Engineer: The target is phenazine biosynthesis protein PhzF from Thermococcus: MTTGTPEGIVGIPTFEELMNLEPDMAKLTKFSKENGVIGIYVYTLDSRFDAAGRFFAPAVGVPEDPVTGTASGILAGYLRLTEKLVKGSYVFEQGHALRREGRVYVEFEGERPWVGGEARISLEGRLRV

The starting antibody Fv, numbered sequentially along each chain, is: VH: QVQLLESGAVLARPGTSVKISCKASGFSLTYFETHWVKQRPGQGLEWIGGNDLYYGETMYDPKFQGRVTITADTSTSTVFMELSSLRSEDTAVYYCARLKNDYLDYWGQGTLVTVSS VL: DIQMTQSPSSLSASVGDRVTITCKASQDVGNDLSWYQQKPEKAPKSLIYYASILADGVPSRFSGSGSGTDYTLTISSLQPEDFATYYCLQNKNYPWTFGGGTKVEIK

Predicted structure:
């Protein structure tokens, strides 16, 4: 069961744009603190799976998290609620920019998501930068 | 939106080569695997090989004994399959297909290759 | 190589019948099993992926089940447009292998 965690969600059109993101971490830290979010999840539907994403949380000491279970659960809820992609289960990919590719599996039991993970090359923990 | 458009039918002689094109539109070719499937007349489906442009990998069924080469031109969003030293048993329809969510979700219309003396 | 044994090779059924097609893998393929429908003179069309998940736009009368080595495609109430040949595919290990196909004919 995933409880709501305050995070920003931003959609962009292509995987290439996603990989080219170079956020200003100082500005992102300030933005996150001022808005009461732990980080920003940027996603695209231009993906080998249901979506690809990057999660930036410099305000909590993680400039980018290669595979983020909680944020992915929130993304799945967002995609269902906004009808951008309505499914009972989702597969997301994350970590490409850090060469630590992983997958996050989100399944819903009614309104509540269940989250699991799998790395394509290896199972990934949090990588400090 | 997603489309895979293959090149037209080919009539070829034994011992020659054929190169089939598969033009992708509606998705970013460099971030998906493309796979090739053979179907002889009245027969089932047979996987030939594929490529993964993001990781720079190409894979082949050993049964084609080095006669198949899969390449791509990202500037034209096109994948190619070249089959050399053609034999009569190479007469078949050749499909390209995209891998998404670990299955072949979109298929080209097929390219008929006929090998005759 | 993983061999996929698909049965039956053909069957005849009436509109409204429940149809069951099986694939047996020579070793464990987990959820790396998908099902395809092919009508004459057409490219294959995906039906089921990850053994049990319906592809987009596929009618709910189609379902997939199974795990390990034994997999089943079921059509709960056969319709005239379901006249086709059906194939399973494993993509757990290279080379990827299809089942031999099942031709479904409407009586």

Analyst: Every structure and effect on binding here comes from computation, not experiment.

Engineer: Does heavy-chain Y55P make a better or a worse binder?

Analyst: A far worse one, by prediction. Tyr55 in CDR-H2 only grazes target Arg48, His96 and Glu101, yet proline leaves no reliably modelled complex. Its rigid backbone may distort the loop. The starting design remains the reference.

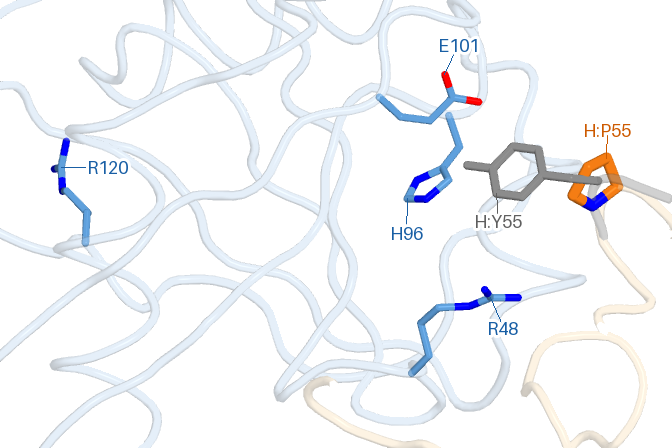
Heavy-chain Y55P near target Arg48, His96 and Glu101, with the old side chain gray, the new one orange and target residues blue. Throughout, dashed lines are the polar contacts of just the one model drawn; only those that persist from model to model count as bonds in the text.

Engineer: Does heavy-chain S28T/Y103S show enhanced affinity over the reference?

Analyst: Yes, predicted affinity is enhanced, and this becomes the reference. In CDR-H1, Thr28 keeps serine's hydrogen bond to target Asp46 and adds another through its backbone. Heavy-chain Tyr31 gains packing against target Arg48 and Glu93, plus a hydrogen bond to the latter. Position 103 in CDR-H3 makes no lasting contact either way, but the two replacements cannot be credited separately.

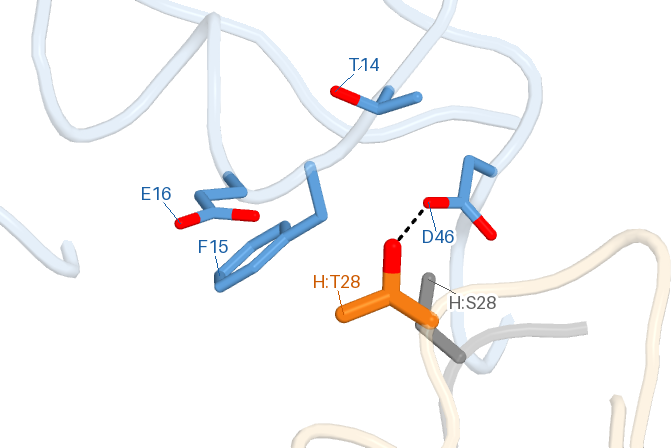
Heavy-chain S28T beside target Thr14, Phe15, Glu16 and Asp46.

Engineer: Does heavy-chain F32E/N101A enhance binding?

Analyst: No, it sharply reduces predicted binding, with no dependable pose. Phe32 in CDR-H1 rests against target Asp46, Ser47 and Arg48. Asn101 in CDR-H3 pairs backbones with target Arg48, lies against Phe49 and hydrogen-bonds to Asp50. Glutamate may be repelled by Asp46, and alanine lacks a polar side chain, so either could be responsible.

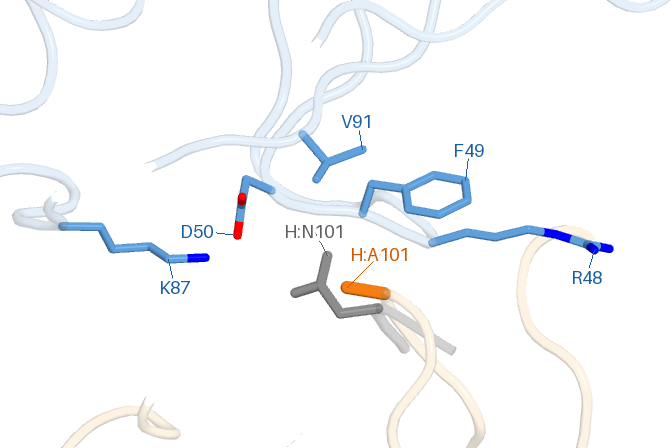
Heavy-chain N101A, laid onto the earlier pose, near target Arg48, Phe49 and Asp50.

Engineer: Up, down or flat: how does heavy-chain E33I affect binding?

Analyst: Up, in the prediction, making this the reference. Position 33 in CDR-H1 trades a salt bridge with target Arg48 for packing against it. Heavy-chain Asp52 already offers that arginine a negative charge, so nonpolar contact may be worth more than a second acid, which is costly to strip of water.

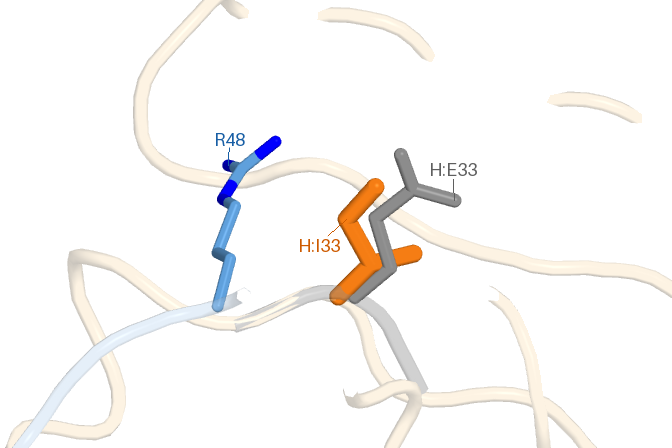
Heavy-chain E33I beside target Arg48.

Engineer: Is the binder better or worse with heavy-chain T58I?

Analyst: Worse, as modelled, so Thr58 stays. Neither residue at this CDR-H2 position touches the target consistently, and the contacts do not explain the loss.

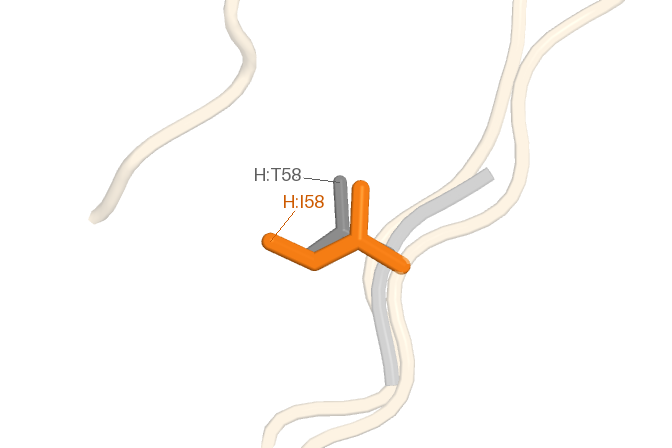
Heavy-chain T58I, with no target residue close enough to draw.

Engineer: Does heavy-chain K100Q raise affinity over the reference?

Analyst: No, computed affinity is diminished. Lys100 in CDR-H3 hydrogen-bonds to the backbone of target Leu45, Ser47 and Phe49. Glutamine keeps the latter two bonds and leans on Arg48, but loses Leu45. Lysine's reach and positive charge probably suit this cluster of carbonyls better.

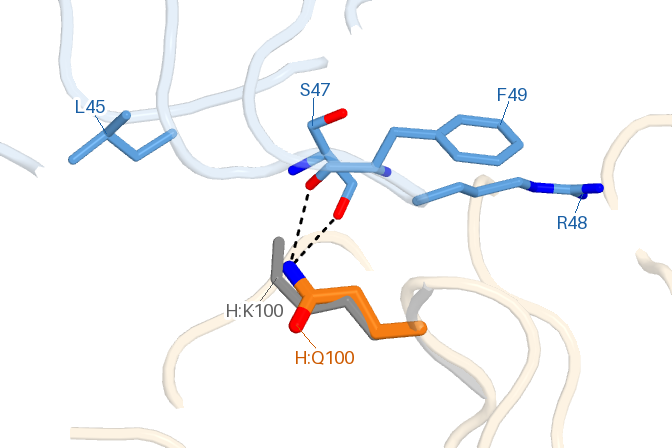
Heavy-chain K100Q beside target Leu45, Ser47, Arg48 and Phe49.

Engineer: Does heavy-chain L29F enhance binding to the target?

Analyst: Yes, it greatly enhances predicted binding and joins the reference. Neither side chain has a persistent target contact, but neighbouring heavy-chain Thr28 gains hydrogen bonds to the backbone of target Phe15 and Glu16. The larger ring may pack within the antibody and settle CDR-H1 into a better-fitting shape.

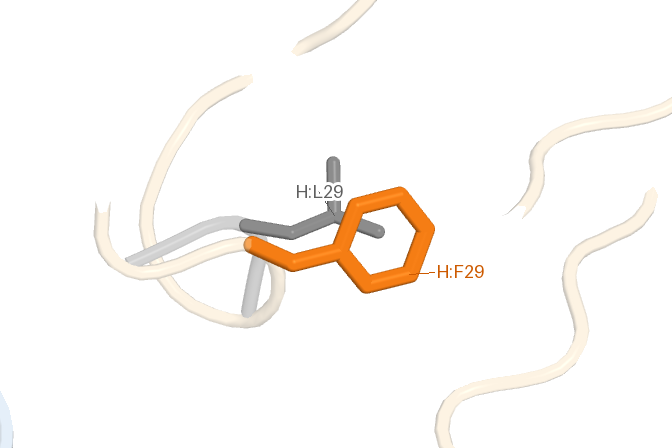
Heavy-chain L29F, with no target residue within drawing range.

Engineer: Does binding go up, down or stay flat with heavy-chain Y31W?

Analyst: Down, steeply, in the model. Tryptophan preserves packing against target Phe15, Arg48, Glu93 and His96, and the backbone bond to Arg48, but loses tyrosine's hydrogen bonds to Glu93 and His96. Heavy-chain Tyr55 also loses its packing with target Arg48, and heavy-chain Lys100 its bond to target Leu45. The site seems to need tyrosine's hydroxyl and may resist extra bulk.

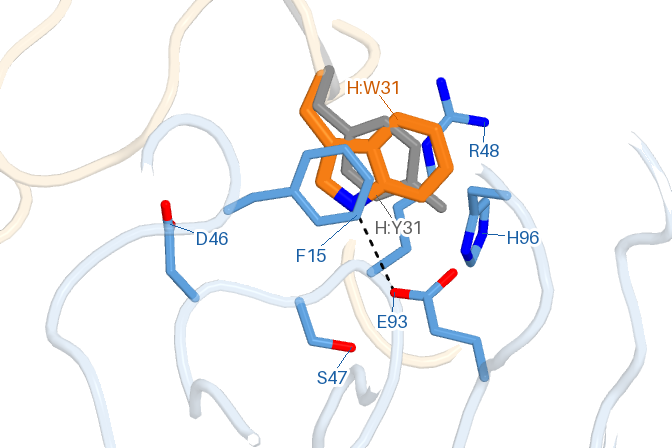
Heavy-chain Y31W among target Phe15, Arg48, Glu93 and His96.

Engineer: Does heavy-chain Y31W/F32L turn the reference into a better or a worse binder?

Analyst: A much worse predicted binder, with no credible docked arrangement. Besides the Tyr31 hydroxyl, this step removes the Phe32 ring that lies against target Asp46 and Ser47. Y31W alone still yields a pose, which suggests that leucine adds to the damage.

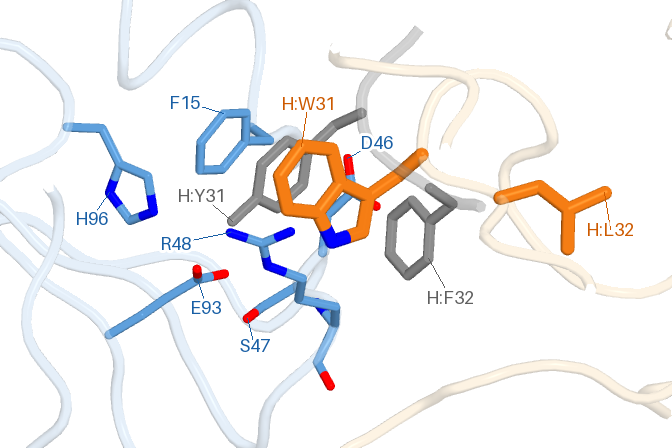
Heavy-chain Y31W/F32L near target Phe15, Asp46, Ser47, Arg48, Glu93 and His96.

Engineer: Is affinity enhanced with heavy-chain Y31G/N101K?

Analyst: No, expected affinity is greatly diminished, and placement becomes uncertain. Glycine removes the Tyr31 ring and hydroxyl. Lysine could in principle pair with target Asp50, but may be too long for the spot where Asn101 bonds to it. Their separate effects are unresolved.

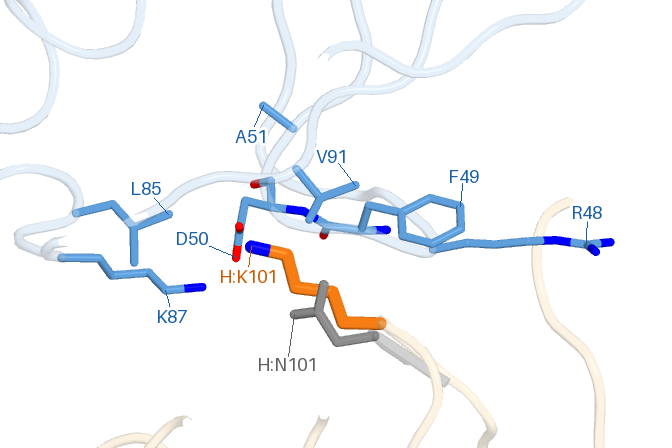
Heavy-chain N101K, laid onto the earlier pose, near target Arg48, Phe49, Asp50 and Lys87.

Engineer: Does heavy-chain F32Y/D102P strengthen binding?

Analyst: No, modelled binding is severely reduced, without a trustworthy pose. Tyrosine adds a hydroxyl where Phe32 meets target Asp46 and Ser47, possibly crowding them. Asp102 only brushes target Phe49 and Arg103, but proline could bend CDR-H3 and displace its Lys100 and Asn101. This step cannot distinguish those explanations.

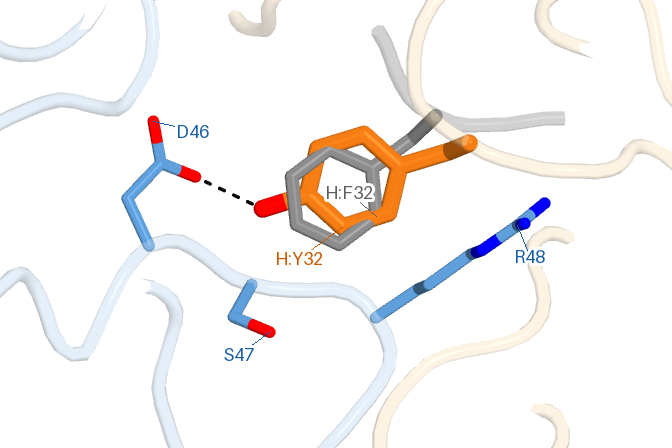
Heavy-chain F32Y beside target Asp46, Ser47 and Arg48.

Engineer: Up, down or flat for heavy-chain D52W/K100W?

Analyst: Far down, by prediction, and no convincing complex emerges. The replacements remove both the salt bridge from Asp52 in CDR-H2 to target Arg48 and the Lys100 amine that binds the target backbone. Two bulky rings probably fit these polar sites poorly, though neither is tested alone.

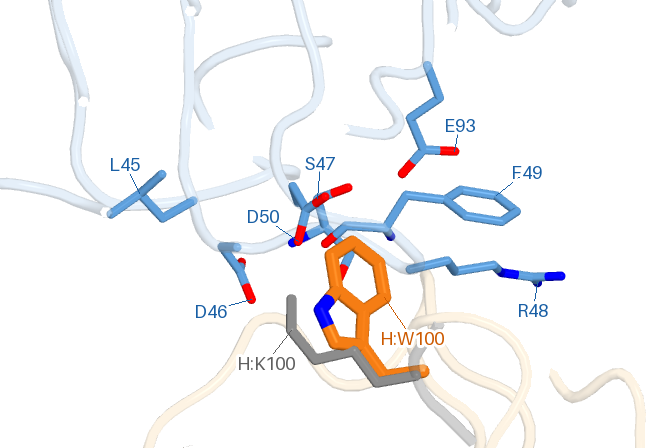
Heavy-chain K100W, laid onto the earlier pose, near target Leu45, Ser47, Arg48 and Phe49.

Engineer: Does heavy-chain K100L give a better or a worse binder?

Analyst: A far worse one, as computed, with no reliable pose. Leucine's side chain cannot hydrogen-bond to target Leu45, Ser47 or Phe49. Glutamine keeps some of those bonds and costs less, so this position appears to need a donor.

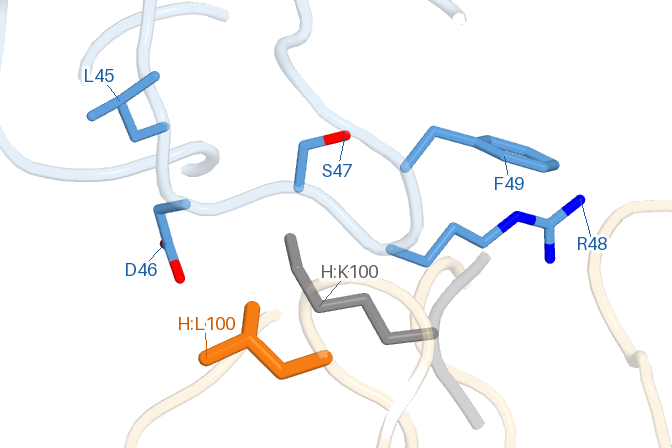
Heavy-chain K100L near target Leu45, Ser47 and Phe49.

Engineer: Does heavy-chain Y54Q show enhanced affinity over the reference?

Analyst: No, predicted affinity is strongly diminished. Tyr54 in CDR-H2 sits against target Phe15, whereas glutamine hydrogen-bonds to Arg48. Heavy-chain Tyr31 and Phe32 gain contacts around target Ser47 and Arg48, but Tyr31 loses its bond to target His96, and heavy-chain Thr28 its bonds to target Phe15 and Glu16. The ring plausibly anchors that side of the interface.

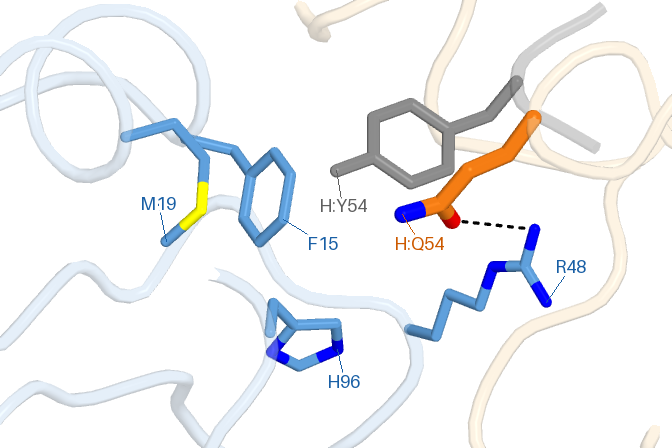
Heavy-chain Y54Q near target Phe15, Met19, Arg48 and His96.

Engineer: Does heavy-chain T28R enhance binding?

Analyst: No, it greatly reduces computed binding. Arginine forms salt bridges with target Glu16 and Asp46 and lies against Thr14, but gives up threonine's hydrogen bonds to Asp46 and the Phe15 and Glu16 backbone. Heavy-chain Tyr31 also loses target His96, and heavy-chain Phe32 loses target Asp46. The long side chain seemingly disturbs the fit of CDR-H1.

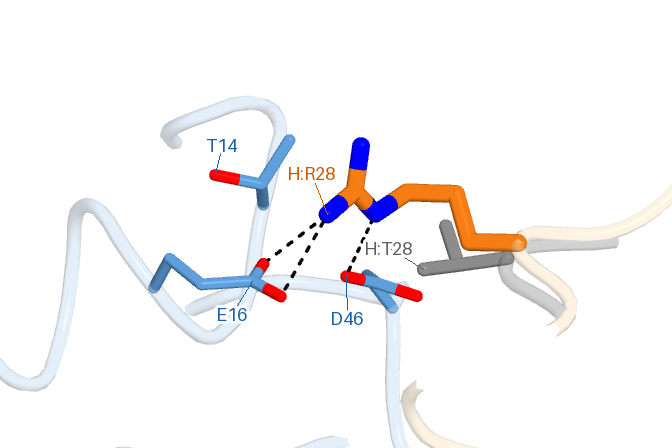
Heavy-chain T28R, with the old binder laid onto the new pose, near target Thr14, Glu16 and Asp46.

Engineer: Which design is best overall?

Analyst: The one carrying heavy-chain S28T/L29F/E33I/Y103S, which has a confidently modelled interface and is predicted to bind far better than the start: VH: QVQLLESGAVLARPGTSVKISCKASGFTFTYFITHWVKQRPGQGLEWIGGNDLYYGETMYDPKFQGRVTITADTSTSTVFMELSSLRSEDTAVYYCARLKNDSLDYWGQGTLVTVSS VL: DIQMTQSPSSLSASVGDRVTITCKASQDVGNDLSWYQQKPEKAPKSLIYYASILADGVPSRFSGSGSGTDYTLTISSLQPEDFATYYCLQNKNYPWTFGGGTKVEIK

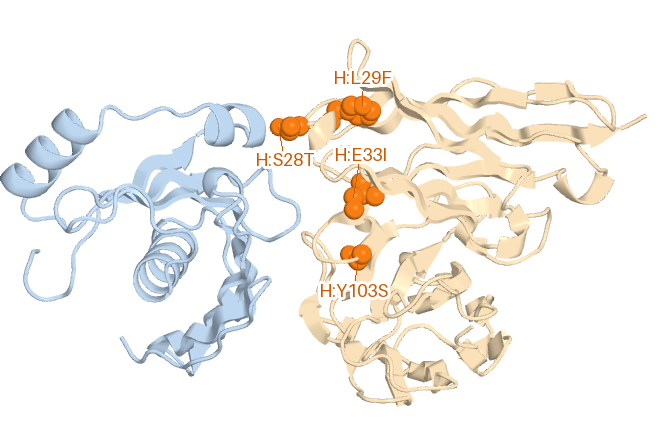
The final complex, with the target pale blue, the binder pale orange and side chains that differ from the start as orange spheres.

Engineer: What does this target want from a binder?

Analyst: The predictions favor a close grip on the target loop from Leu45 to Asp50. On the heavy chain, that means a long, charged donor at Lys100, a compact amide at Asn101 and a ring at Phe32, with acidic Asp52 and nonpolar Ile33 sharing target Arg48.

They also favor covering target Phe15, Glu16, Glu93 and His96 with the heavy chain's small polar Thr28, hydroxyl-bearing Tyr31 and aromatic Tyr54, probably supported from behind by Phe29. Heavy-chain Tyr55 and light-chain Tyr49 add hydrogen bonds to target Glu101 and Lys87, respectively.

They disfavor proline at heavy-chain 55, tryptophan at 31, nonpolar side chains at 100, and trading the close fit at 28 or 54 for new salt bridges or hydrogen bonds.